Biochemist: The target is UPF0102 protein Sbal223_3990 from Shewanella baltica.

Target sequence: MTLGQQAEAHAQRYLEQQGLTFVERNVRYPFGEIDLIMRHKSHWVFVEVKYRSATQYGGALQALSAAQITRIRKAANHYLQLNRLDVPCRFDVIAMEADQIHWLVDAF

Starting minibinder: MTNEEIYEEVFRLNEKEVKVYEEILKIIYEIIDLKFKGESKKIVKKIEELEKKRKKLLGIAKGYERKQKELLKKLR

The predicted pose of the binder on its target:
């Protein structure tokens, strides 16, 4: 299991502990990708997982760009359309460093 | 409007939306960095100010997205 897959699994468990329900991971399209899909009541929650290792060179959090935001939003819209879902949705960020998790609700 | 004019305006709105997301991203990373530094009163207050600014910008970006969707409905 890669570091990214471990971070996504950890983020999933954290969000489940916060009362969200898991739907799917690693949805990929040619034009975009979704790390983690959760539900909270009627909301579909698309989650981008970013991590930083304390031992990493430079210690920088994985970069998120405006282009990547656009790709994530396009992928999410396509996912909802394919599954015929007309539901409220939001985009959250989980930022992980060592043993700390920070959840940014409705980040973008 | 012609279809060409619709696509040109959608492109222009998309450029504005992207620039707003660039500003939102700067704020997101600043908040994350501050959260990893600690929870002093100074840090908490700064995060609250940044969150207020981020939410305002997100509303602006969503506004551009809505305008684009409305224009695309006019395609012939």
């Amino acid at each position: 299991m890669t570091l990214g897959q471990q971070a996504e699994a950890h983020a999933q468990r954290y969000l489940e502990q916060q009362g969200l329900t898991f739907v799917e991971r690693n949805v990929r399209y040619p034009f975009g990708e979704i790390d983690l899909i959760m539900r909270h009541k009627s909301h579909w929650v698309f989650v981008e997982v970013k991590y930083r290792s304390a031992t990493q060179y430079g210690g920088a959090l994985q970069a998120l760009s405006a282009a990547q935001i656009t790709r994530i939003r396009k992928a999410a819209n396509h996912y909802l359309q394919l599954n015929r879902l007309d539901v409220p949705c939001r985009f959250d960020v989980i930022a992980m460093e060592a043993d700390q998790i920070h959840w940014l609700v409705d980040a973008f | 409007m012609t279809n060409e004019e619709i696509y040109e305006e959608v492109f222009r709105l998309n450029e504005k939306e992207v620039k707003v997301y660039e500003e939102i991203l700067k704020i997101i990373y600043e908040i994350i960095d501050l959260k990893f530094k600690g929870e002093s009163k100074k840090i908490v207050k700064k995060i609250e100010e940044l969150e207020k600014k981020r939410k305002k910008l997100l509303g602006i970006a969503k506004g551009y997205e809505r305008k684009q969707k409305e224009l695309l409905k006019k395609l012939r």

Structural biologist: All structures and binding outcomes here are computed predictions, not experimental measurements.

Biochemist: What does L58A, in the binder's second helix, do?

Structural biologist: The modelled interaction gets weaker. Leucine rests against target loop residues D106 and F108, which alanine seems too short to reach. A salt bridge from binder D33 to target R52 also disappears.

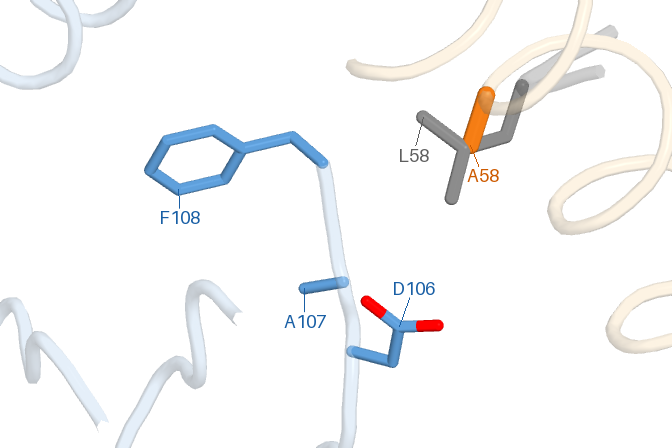
L58A beside target D106, A107 and F108, with the old side chain gray, the new one orange and target residues blue. In every panel, a dashed line is a polar contact in that particular model; a bond that most other predictions lack is treated as absent in the text.

Biochemist: And E22D, in the first helix?

Structural biologist: Predicted binding is essentially unchanged. Either acid only grazes target A66, so shortening the side chain probably costs little.

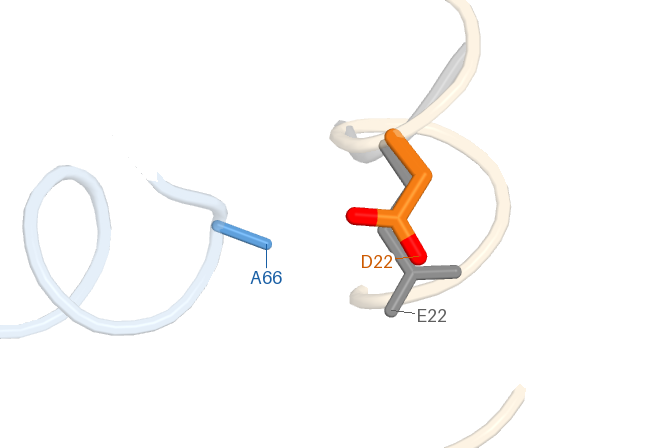
E22D beside target A66.

Biochemist: What about Y29N, further along that helix?

Structural biologist: It ranks about the same. Tyrosine contacts target L61, A63 and L64 and hydrogen-bonds to the backbone of Q62 and L64. Asparagine keeps only A63, and the contacts don't explain why that loss is tolerated.

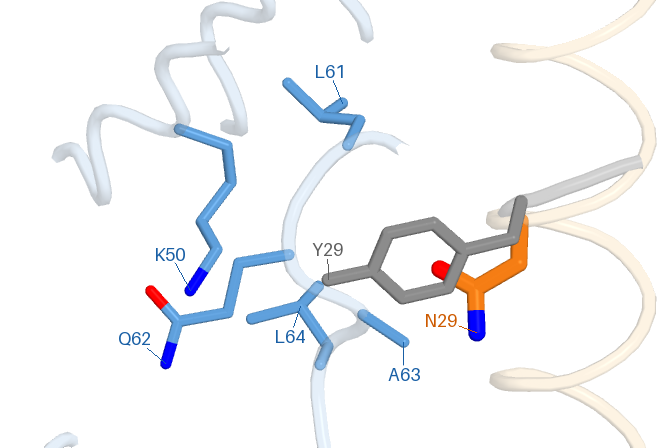
Y29N near target L61, Q62, A63 and L64.

Biochemist: And the combination Y29N/E65D?

Structural biologist: Again the ranking hardly moves. Asparagine now has no lasting partner, and the shorter acid in the second helix gives up the salt bridge to target R73. Neither original residue appears essential here.

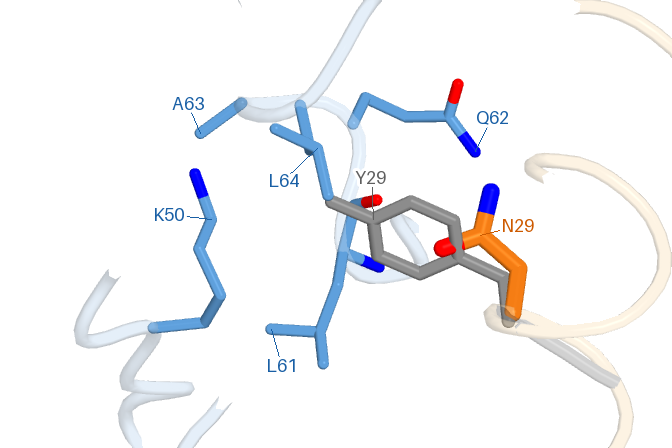
Y29N with target K50 and L61 through L64.

Biochemist: How does Y21W, in the first helix, fare?

Structural biologist: The modelled interface improves greatly, and this variant becomes the working design. Tryptophan loses tyrosine's hydrogen bond to target R73 but still lies against I69, R73 and F108, and adds A66. Its broader ring probably covers this largely nonpolar patch more fully.

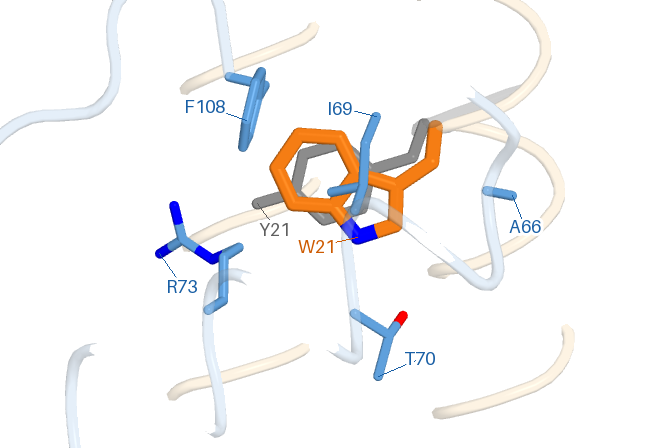
Y21W among target A66, I69, R73 and F108.

Biochemist: What happens with W21Y/E65D?

Structural biologist: It ranks worse than the working design. Tyrosine regains its hydrogen bond to target R73 but loses A66, while aspartate drops the salt bridge to R73. Undoing the tryptophan is a likely cause, though both substitutions may contribute.

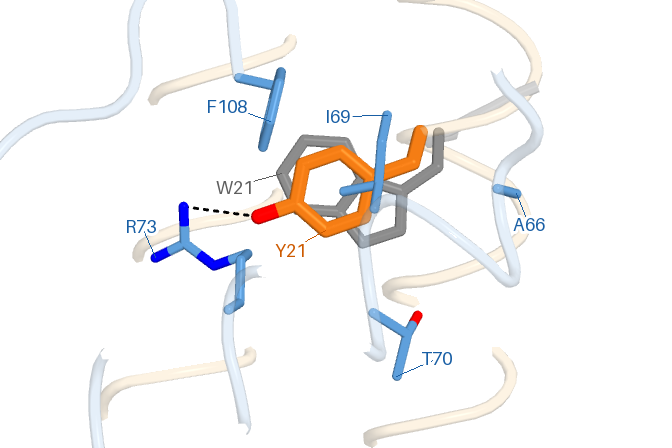
W21Y among target A66, I69, R73 and F108.

Biochemist: And E22D/L25S, both in the first helix?

Structural biologist: Predicted binding is improved, so both are carried forward. Position 22 still only skims target A66. Leucine touched target L64, S65, A66 and I69, whereas serine keeps just S65. Binder Y29 loses its hydrogen bond to target L64, but binder I28 gains contact with L64 and F108. A smaller residue at 25 may let I28 settle closer, though serine's effect isn't isolated.

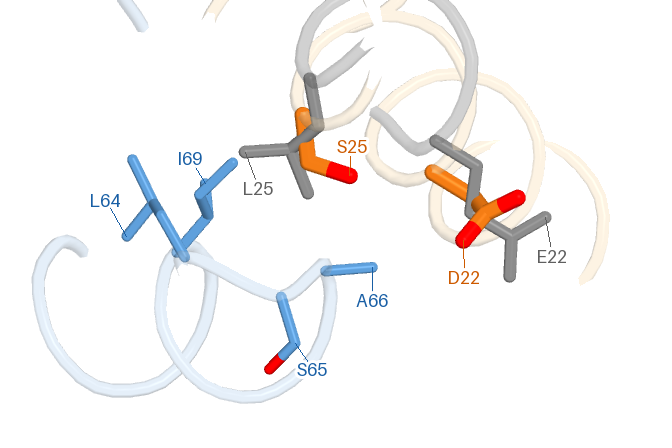
E22D/L25S near target L64, S65, A66 and I69.

Biochemist: What does I28V do?

Structural biologist: The calculation has no clear preference, so isoleucine stays. Valine, one carbon smaller, loses target A107 and F108 but retains L64, which may be enough.

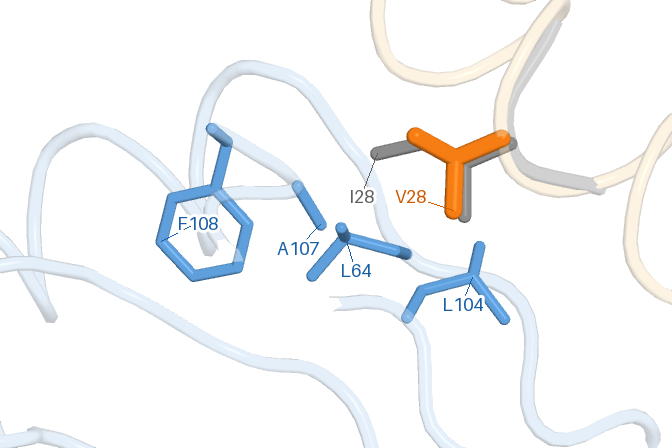
I28V near target L64, A107 and F108.

Biochemist: How about F36W/E65Y, one in each helix?

Structural biologist: The modelled interface deteriorates sharply. Phenylalanine lies across target strand residues A95, M96, E97, Q100 and H102; tryptophan, perhaps too bulky there, meets R52 instead. Tyrosine trades the salt bridge with target R73 for a hydrogen bond to N77, and binder I28 loses target L64. Either substitution could be responsible.

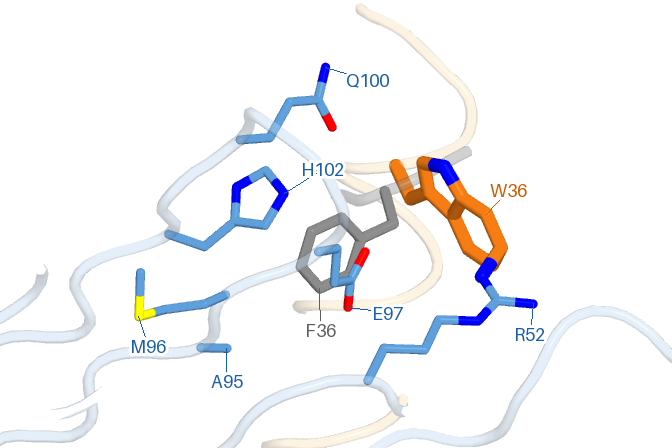
F36W with target R52, A95, M96, E97, Q100 and H102.

Biochemist: And W21R?

Structural biologist: Predicted binding is greatly reduced. Arginine abandons target A66, I69 and F108 and touches only R73, another positive residue. Lost nonpolar contact and charge repulsion probably both matter.

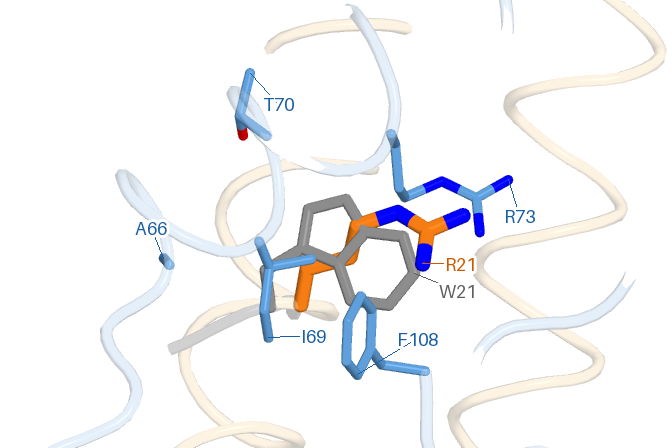
W21R among target A66, I69, R73 and F108.

Biochemist: What comes of L58R/E65K?

Structural biologist: That variant ranks far worse. Arginine keeps leucine's contacts and adds a salt bridge and backbone hydrogen bond to target D106. However, lysine 65 finds no stable partner, and binder K62 leaves D106 to sit near target R73. The added positive charge plausibly upsets the existing charge pairing.

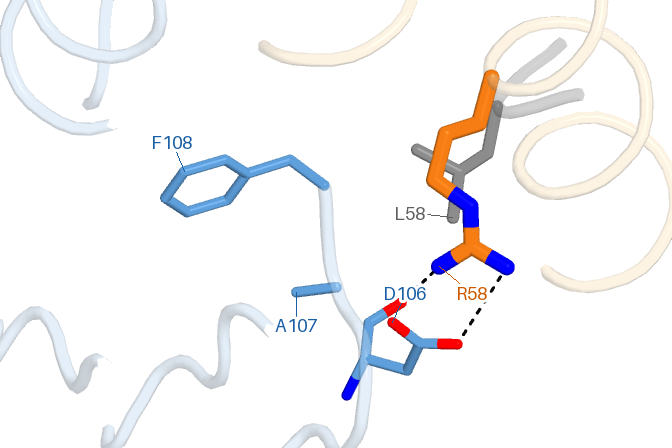
L58R beside target D106, A107 and F108.

Biochemist: And D22I/R54I?

Structural biologist: The modelled interaction weakens. Position 22 remains peripheral, but isoleucine at 54, in the second helix, cannot make arginine's hydrogen bonds to the target backbone at D106 and A107. The bridge from binder K62 to target D106 goes too. That suggests position 54 as the cause without proving it.

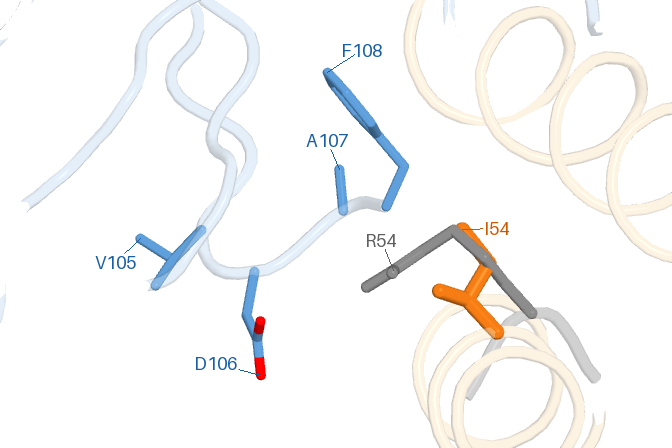
R54I beside target V105 through F108.

Biochemist: What about I28Y/R54I?

Structural biologist: It is strongly disfavored by the calculation. The binder cannot be placed reliably, so contacts offer no explanation. Crowding by tyrosine is only a guess.

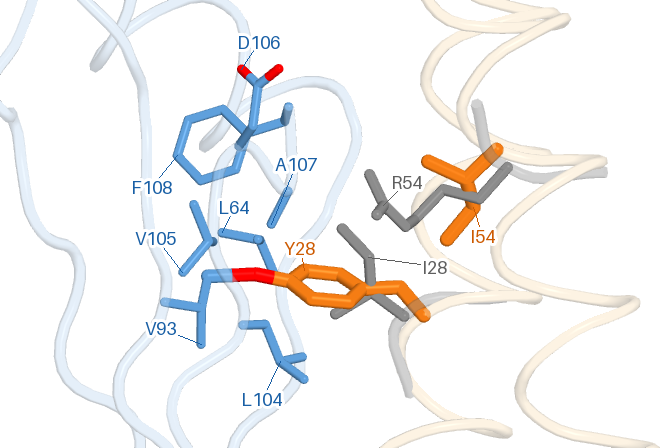
I28Y/R54I with target L64, V93 and L104 through F108.

Biochemist: How does W21F/S25L compare?

Structural biologist: It ranks much worse. Phenylalanine reaches the same target residues as tryptophan with a smaller ring. Leucine regains target L64 and I69, while binder I28 loses L64 and F108, consistent with bulk at 25 holding I28 away. The two effects can't be separated.

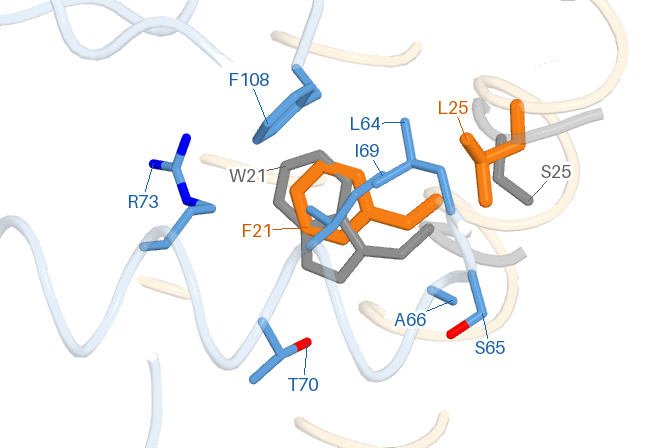
W21F/S25L near target L64, S65, I69, R73 and F108.

Biochemist: And W21Y/S25I?

Structural biologist: Predicted binding falls steeply here too. Tyrosine hydrogen-bonds to target R73 but loses F108. Isoleucine contacts target L64, S65 and I69, and binder I28 again loses L64 and F108. A smaller ring with a larger neighbor seems a poor pairing.

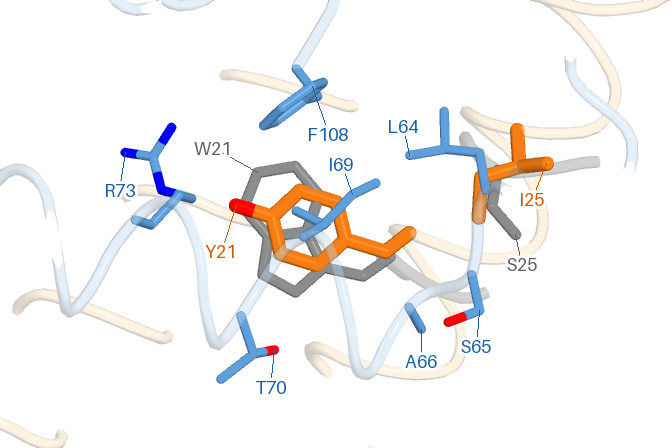
W21Y/S25I near target L64, S65, I69, R73 and F108.

Biochemist: What does Y29N do in the current working design?

Structural biologist: The modelled interaction gets stronger, and the substitution is kept. Tyrosine by now touches only target L61. Asparagine contacts A63 and L64 and hydrogen-bonds to the L64 backbone, while binder S25 also reaches L64. Y29N was neutral earlier, so its value apparently depends on the surrounding substitutions.

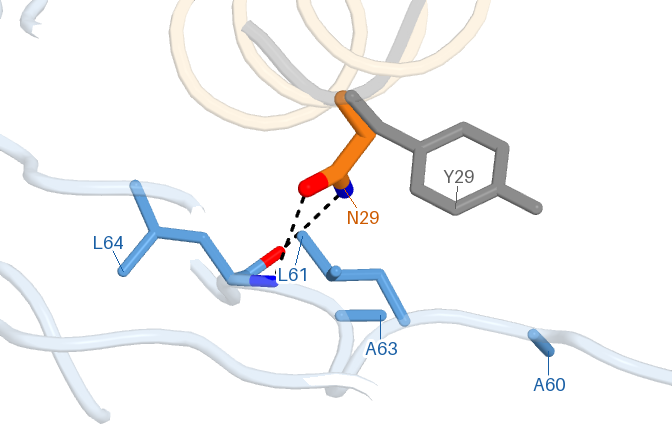
Y29N near target A60, L61, A63 and L64.

Biochemist: And W21F/N29F?

Structural biologist: The modelled interface deteriorates. Position 21 keeps its partners with less ring surface. Phenylalanine at 29 cannot form asparagine's hydrogen bond and merely brushes target L61 and A63, and binder S25 loses target L64. Both substitutions may contribute.

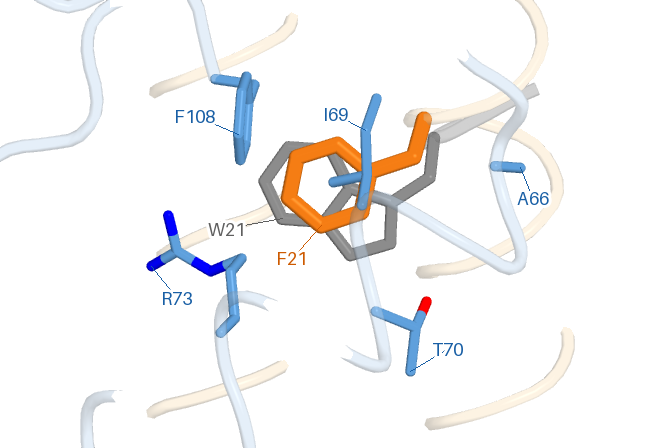
W21F among target A66, I69, R73 and F108.

Biochemist: What about N29W alone?

Structural biologist: It ranks worse. Tryptophan touches target L61 in place of A63 and L64, forfeiting the hydrogen bond, and binder S25 again loses L64. This loop now seems to suit a small polar partner.

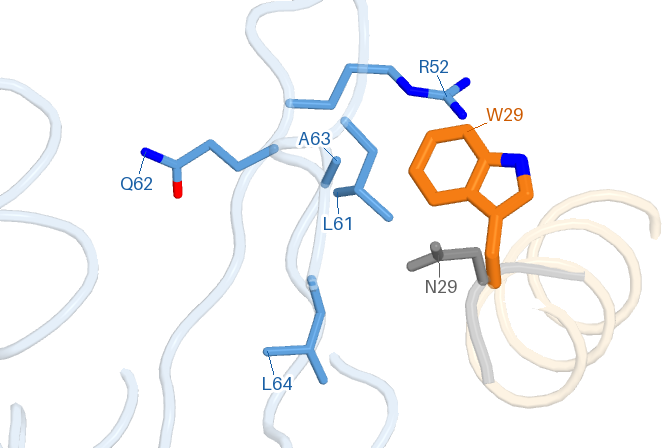
N29W near target R52 and L61 through L64.

Biochemist: And F36L/R54P?

Structural biologist: Predicted binding is reduced. Leucine retains only E97 on the target's strands. Proline loses the hydrogen bonds to target D106 and A107 and may also strain the helix. Their individual costs are unknown.

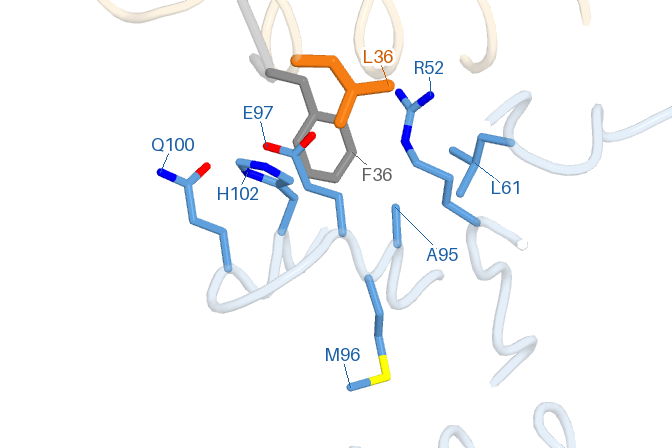
F36L with target A95, M96, E97, Q100 and H102.

Biochemist: Which design is best overall?

Structural biologist: Y21W/E22D/L25S/Y29N, which ranks far better than the start and has a confidently predicted interface.

Its sequence: MTNEEIYEEVFRLNEKEVKVWDEISKIINEIIDLKFKGESKKIVKKIEELEKKRKKLLGIAKGYERKQKELLKKLR

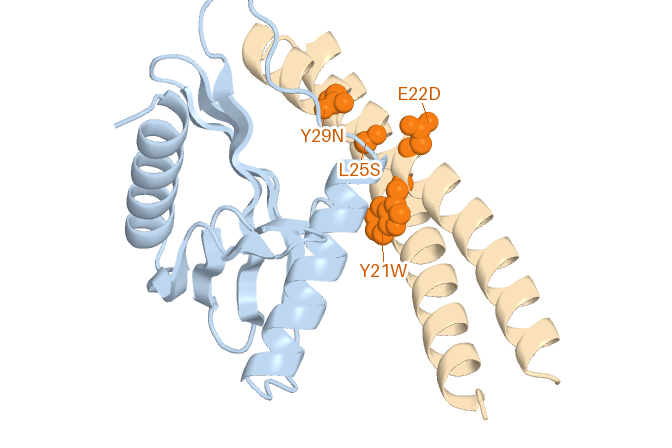
The final complex, with the target pale blue, the binder pale orange and side chains that differ from the start as orange spheres.

Biochemist: So what does this target want from a binder?

Structural biologist: Most clearly, the predictions favor tryptophan at binder position 21, against target A66, I69, R73 and F108. Around target L64, they favor a small residue at 25, a branched aliphatic one at 28 and, in that setting, asparagine at 29 to bond with the backbone.

Evidence from paired substitutions supports keeping phenylalanine at 36 on the target's strands and arginine at 54 for the backbone of target D106 and A107. Leucine at 58 covers target F108 and outranks alanine. Binder I32 and K35 also contact the strands, and K62 pairs with target D106, but none of these is varied. Binder E65 pairs with target R73, although aspartate is tolerated in one variant.

The calculations argue against positive charge near target R73, aromatic residues at 29 once its neighbors have changed, and a smaller ring at 21 combined with bulk at 25.